Student: What is the target, and where is the binding site?

Tutor: It is bL21, a protein of the large ribosomal subunit. The site spans several strands and an adjoining loop, faced by the binder's two helices. All structures and binding effects here are computed, not measured.

Student: These are the starting sequences.

Target: MYAIIETGGKQYRVQEGDILEVEKLGCEAGSVYSFDKVLAVAKDDGTVDFGKPYLKDVKVDAKVLEHGKGKKIIVFKYKPKKNERKKRGHRQPFTRVQIEKIM

Binder: SSEEREREEREERVERSHEEFQRNFRRYLRALAAVPPDEEPDEEVLEAYQRSLRRWMRALEELERD

This is the structural model for those sequences.
């Protein structure tokens, strides 16, 4: 059984136990976050429940493991000047979660 | 090798089906926003979205079979 969720404008296939990085969430590390934008659930018997666009009775709980930033996000450019690092930020914020339960 | 070519084809299918799904999903969301809350958008737009989502889900399953 797995679900398709939407968060941060992106879609993910998730199963219980999966660890993934999503767009930064507004919650503390160590807490449980509930994804309520579930597009579909593929059940073990091969059937798929589809939302219109979201399933109303389905949630995906995940434990927030940490928040972080990626190494390098932006454009192919020559080595930036010293001051540009302070102005731009080179790293995309993310949240790492572990999927605990698909309900 | 033949195995590498087959895997590359499955990866390309995942990418193409994901792009088609995203286009249909955006189209469905626009159609949904264009009608009052108690009305349903064009059924063909909903069906295209759900069909493309199913295709992307199947492509992901095929990529992960090994």
């Amino acid at each position: 059984m797995y679900a398709i969720i939407e968060t941060g404008g992106k879609q993910y296939r998730v199963q219980e136990g999966d660890i993934l990085e999503v767009e930064k969430l507004g919650c503390e590390a160590g807490s449980v976050y509930s994804f309520d934008k579930v597009l579909a659930v593929a059940k073990d018997d091969g059937t798929v429940d589809f939302g219109k666009p979201y399933l109303k009775d389905v949630k995906v709980d995940a434990k927030v493991l940490e928040h972080g930033k990626g190494k390098k996000i932006i454009v192919f450019k020559y080595k930036p000047k010293k001051n540009e690092r302070k102005k731009r930020g080179h790293r995309q914020p993310f949240t790492r979660v572990q999927i605990e339960k698909i309900m | 090798s033949s195995e590498e070519r087959e895997r590359e084809e499955r990866e390309e299918r995942v990418e193409r089906s994901h792009e088609e799904f995203q286009r249909n999903f955006r189209r469905y969301l626009r159609a949904l926003a264009a009608v009052p809350p108690d009305e349903e958008p064009d059924e063909e737009v909903l069906e295209a979205y759900q069909r493309s989502l199913r295709r992307w889900m199947r492509a992901l399953e095929e990529l992960e079979r090994d």

Each mutant is compared with the parent, the best design so far. What does F25Y do in the first helix?

Tutor: Predicted affinity increases greatly. The ring still lies against target E6, L39 and P53, and its new hydroxyl hydrogen-bonds to E6. Adding a polar bond while preserving the packing probably explains the gain. This mutant becomes the parent.

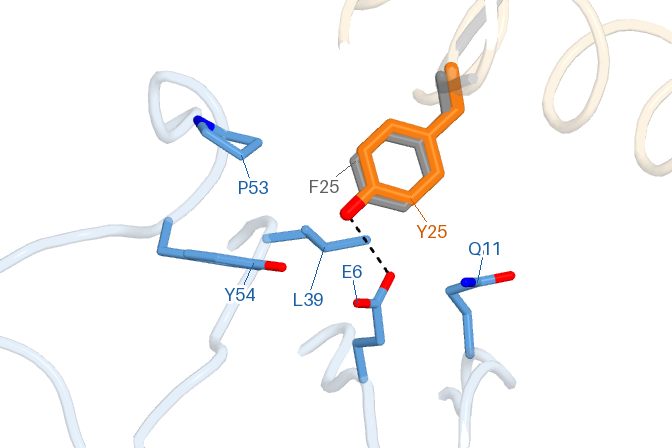
F25Y with target E6, Q11, L39, P53 and Y54; the old side chain is gray, the new one orange and the target's residues blue. Only one of the repeated predictions is pictured each time, with dashes for its possible hydrogen bonds; some don't hold up in repeat predictions, and the text doesn't count them.

Student: What about F21Y+Y49F+E64Y?

Tutor: The predicted effect is strongly negative. Binder position 21 still touches target Q11, and F49, in the second helix, settles against target P53. However, Y64 loses the salt bridge to target R13, a plausible cost, though these substitutions cannot be separated.

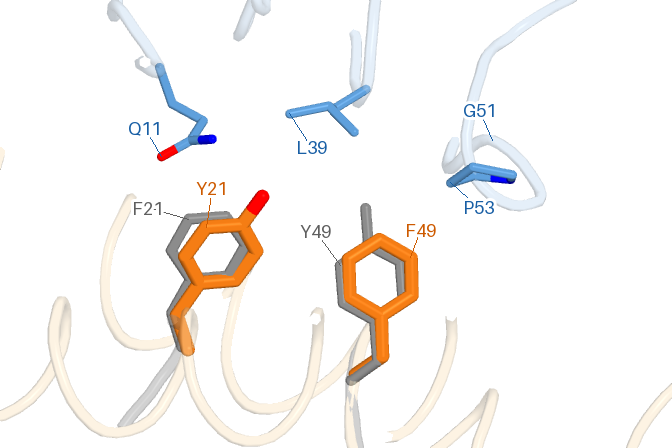
Y49F and F21Y with target Q11, L39, G51 and P53.

Student: And E44R+L60M?

Tutor: The pair is computed to be favorable and is carried forward. Binder position 44 has no lasting target contact either way, and M60 rests against target R13 as leucine did. The contacts don't explain the gain.

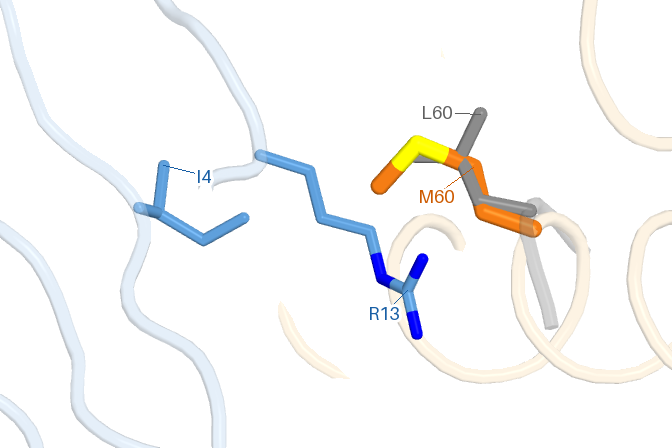
L60M with target I4 and R13.

Student: How does Y25F+E64W fare?

Tutor: Predicted affinity decreases sharply. F25 loses the hydrogen bond to target E6, undoing the earlier gain. W64 lies against target R13 but cannot pair with its charge as glutamate did, so both may contribute.

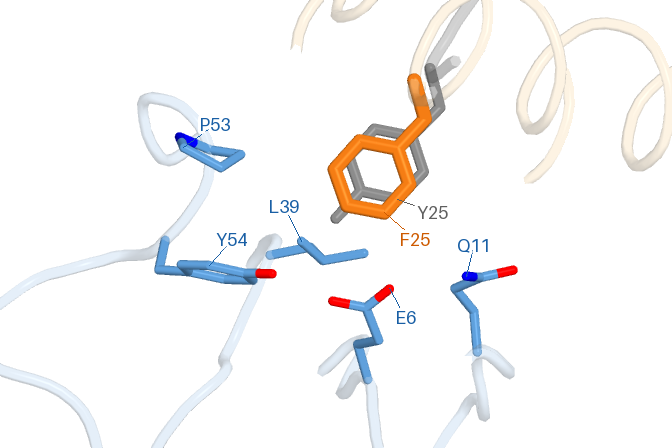
Y25F with target E6, Q11, L39, P53 and Y54.

Student: What happens with E9R+E47A?

Tutor: Predicted affinity is essentially unchanged, so the parent stays. Neither binder position engages the target, before or after.

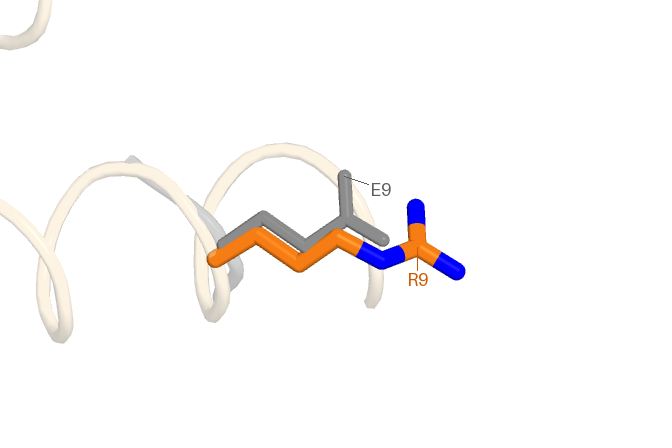
E9R, with no target residue close enough to draw.

Student: And E19R?

Tutor: The predicted effect is neutral, and it is not kept. This charge reversal in the first helix has no steady partner on the target.

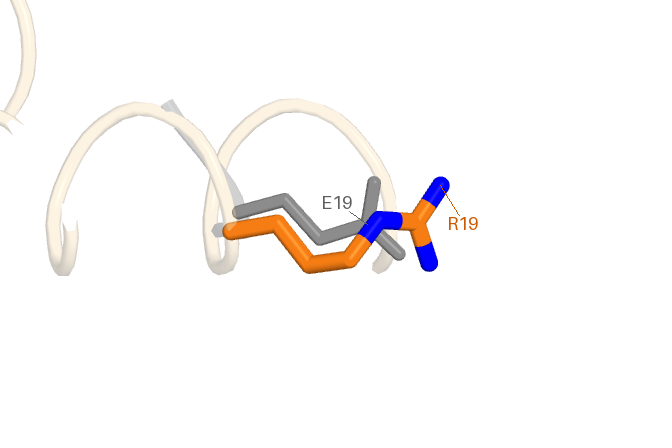
E19R, with no target residue near enough to show.

Student: What about Y49F+R54L+E64D?

Tutor: The predicted effect is positive, making this the new parent. F49 packs against target P53, which tyrosine only grazed. L54 replaces a charged side chain with a nonpolar one against target F50, and the shorter D64 keeps the salt bridge to R13. Binder F21 also reaches target L39, and binder R58 hydrogen-bonds to the backbone of target G46. Better nonpolar packing may help, but no single substitution can take the credit.

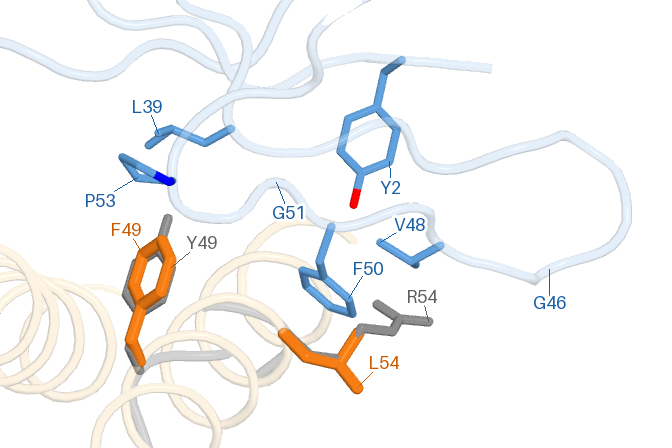
R54L and Y49F with target Y2, L39, G46, V48, F50, G51 and P53.

Student: What does H18F+A34E+F49Y do?

Tutor: Predicted affinity holds about level, and the parent stays. Binder position 18 only brushes target Q11 either way, and 34 makes no stable contact. Y49 loosens the contact with target P53, hinting that F49 was not the main source of the preceding gain.

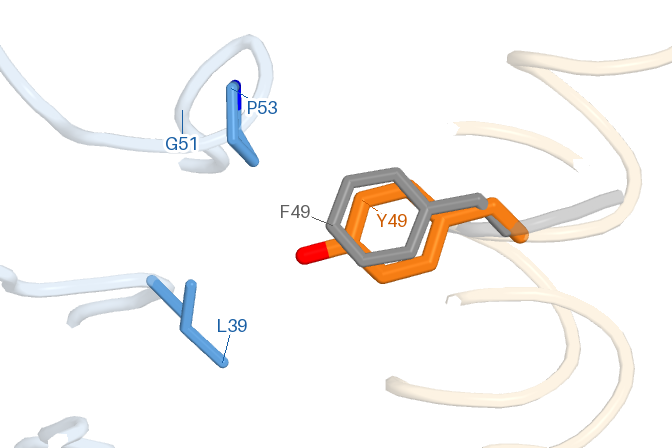
F49Y with target L39, G51 and P53.

Student: How about Y25L+R58G?

Tutor: It is computed to be highly unfavorable. In the parent, Y25 hydrogen-bonds to target Y54 as well as E6; leucine does neither and barely reaches L39 and P53. G58 loses the bond to the target's G46 backbone, and glycine may also weaken the helix.

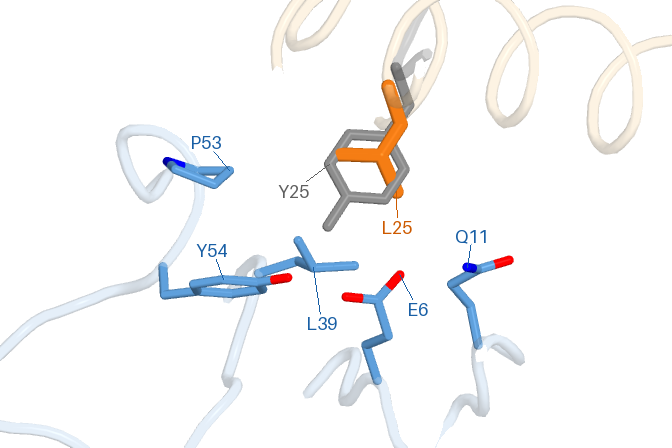
Y25L with target E6, Q11, L39, P53 and Y54.

Student: And F21A+L46A?

Tutor: Predicted affinity decreases steeply. The alanines seem too short to replace F21 against target Q11 and L39, or L46 against target K52. Binder Y28 also loses its hydrogen bond to the K52 backbone, and binder F49 its packing against P53, so the disruption spreads.

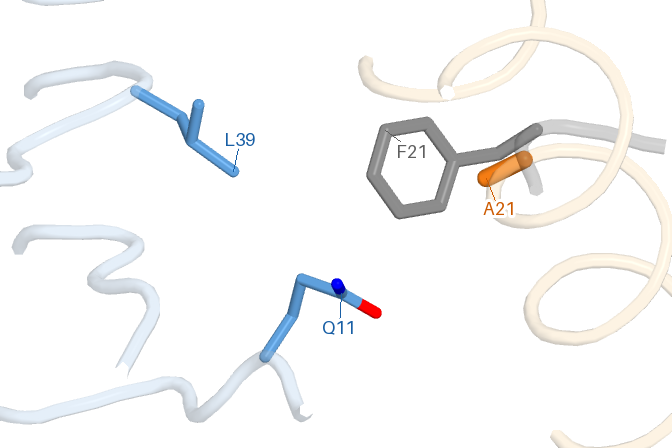
F21A with target Q11 and L39.

Student: What comes of Y25D+Y28F+D64E?

Tutor: A large negative effect is predicted. D25 gives up tyrosine's packing and hydrogen bonds and puts a negative charge beside target E6, probably repelling it. F28 still lies against target K52 and P53 but lacks the hydroxyl that bonded to the K52 backbone. E64 retains the salt bridge to target R13, making it the least likely cause.

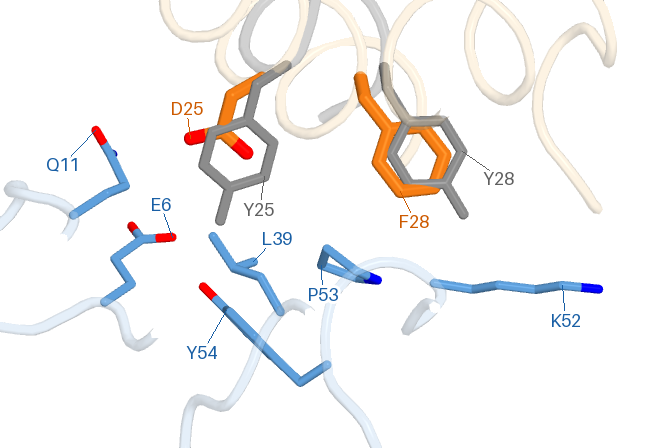
Y25D and Y28F with target E6, Q11, L39, K52, P53 and Y54.

Student: What about L54M+M57L+R58F?

Tutor: This mutant is computed to be very unfavorable. M54 still meets target F50. Binder M57 spanned target Y2, I4, A40 and V48, whereas leucine reaches only Y2 and I4, suggesting that methionine's long, flexible chain fits this patch better. F58 also forfeits the bond to target G46.

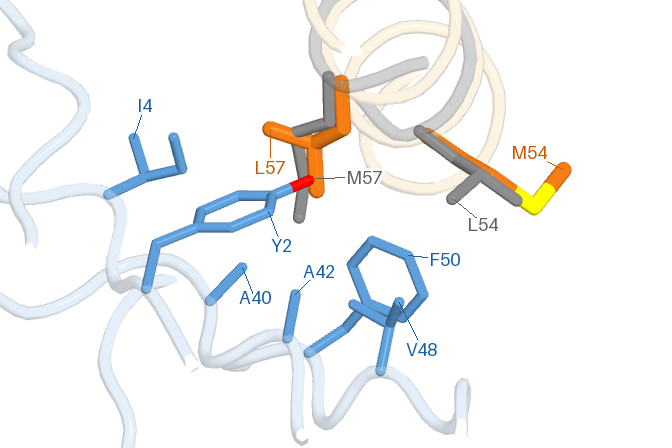
M57L and L54M with target Y2, I4, A40, A42, V48 and F50.

Student: And L54R+W56M?

Tutor: Predicted affinity decreases substantially. R54 remains against target F50, but M56 loses tryptophan's contacts with target I4 and Q11, which may need a broad ring. Binder F21 also lets go of target L39, and binder R58 of G46.

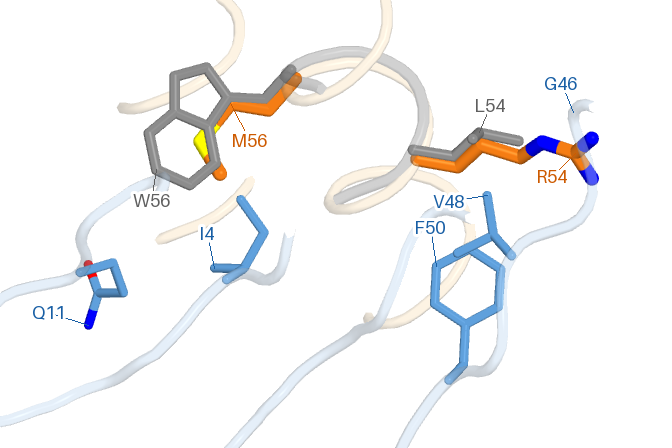
L54R and W56M with target I4, Q11, G46, V48 and F50.

Student: How does M57A+E61K fare?

Tutor: The predicted effect is strongly negative. A57 keeps target Y2 and gains a backbone hydrogen bond to R13, but leaves I4, A40 and V48. K61 loses glutamate's packing and hydrogen bond with Y2 and only skims the like-charged R13. New contacts elsewhere, including a salt bridge from binder E40 to target K52, apparently cannot compensate.

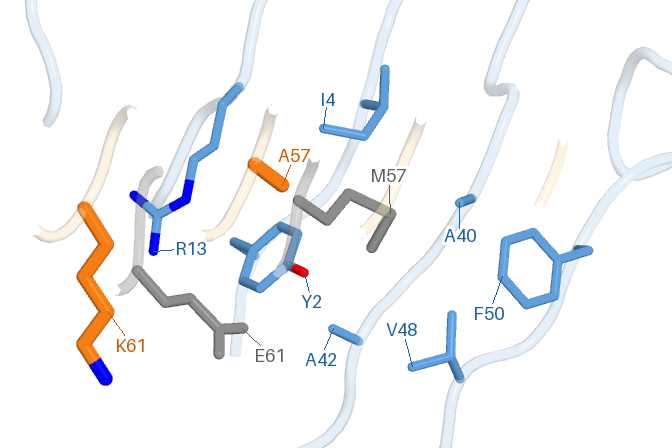
M57A and E61K with target Y2, I4, R13, A40, A42, V48 and F50.

Student: What does L53M+L54W+M60Q do?

Tutor: Predicted affinity decreases, though less severely. M53 trades target I4 for A40 while keeping L39 and F50. W54 still touches target F50, and Q60 target R13. Binder F21 and R58 again lose their respective contacts with target L39 and G46, so the larger side chains may shift the fit.

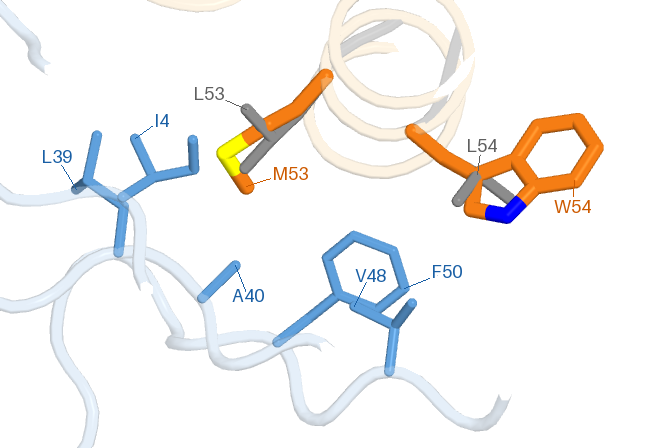
L53M and L54W with target I4, L39, A40, V48 and F50.

Student: And F21Y+Q22Y?

Tutor: The pair is computed to be markedly unfavorable. Both tyrosines rest against target Q11, which binder Q22 hardly touched, but position 21 loses target L39. Its added hydroxyl may suit that nonpolar neighbor poorly, although F21Y never appears alone.

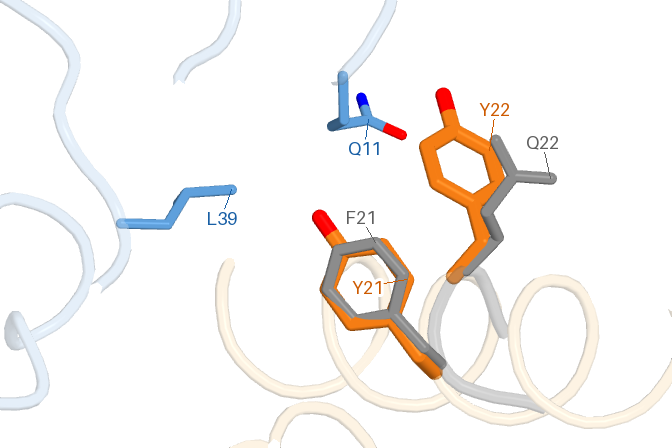
F21Y and Q22Y with target Q11 and L39.

Student: What about F49L+E61D+D64P?

Tutor: The predicted effect is large and negative. L49 moves from target P53 to F50. The shorter D61 leaves target Y2 and forms a salt bridge with R13, while P64 loses its own and may distort the helix. Binder W56 also loses target I4, and binder F21 loses L39.

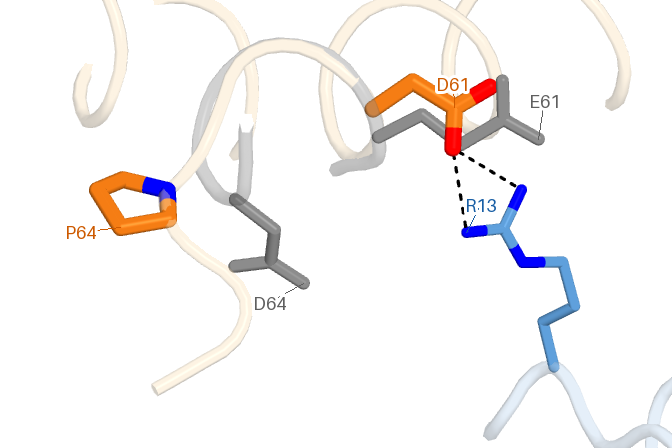
E61D and D64P with target R13, the old binder overlaid on the new pose.

Student: Which design is best overall?

Tutor: The parent carrying F25Y+E44R+Y49F+R54L+L60M+E64D. Its modelled interface is confident, and its predicted affinity is far above the starting design's.

Final binder: SSEEREREEREERVERSHEEFQRNYRRYLRALAAVPPDEEPDERVLEAFQRSLLRWMRAMEELDRD

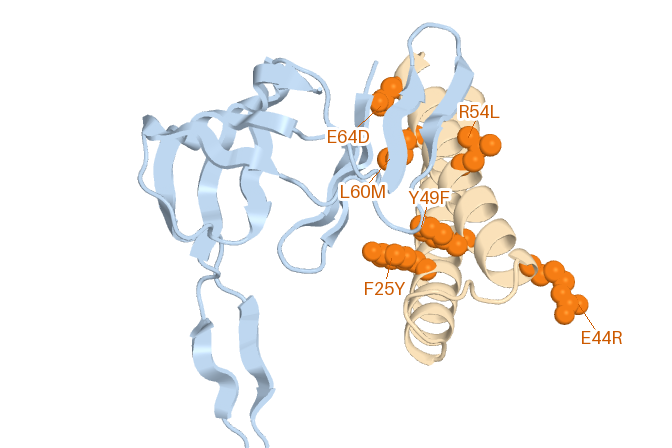
The final complex, with the target pale blue, the binder pale orange and side chains that differ from the start as orange spheres.

Student: So what does this target want from a binder?

Tutor: The predictions most clearly favor tyrosine at binder position 25, packing against target L39 and P53 while hydrogen-bonding to E6 and Y54. The other preferences are inferred from combined substitutions.

Over the target's strands, they favor nonpolar side chains: F21 against L39, L53 and L54 against F50, a broad W56 against I4, and a long M57 reaching A40 and V48. At the target's loop, binder L46 and Y28 hold K52, while position 49 seems to accept phenylalanine or tyrosine. The favored polar pairings are binder E61 with target Y2, binder R58 with the target's G46 backbone, and an acidic residue at 64 with target R13.

The predictions argue against shrinking the packing side chains, placing negative charge beside target E6, or replacing the acid at 64 with an aromatic residue or proline. The substitutions at binder positions 9, 19, 34 and 47, which have no steady target contact, bring no predicted gain.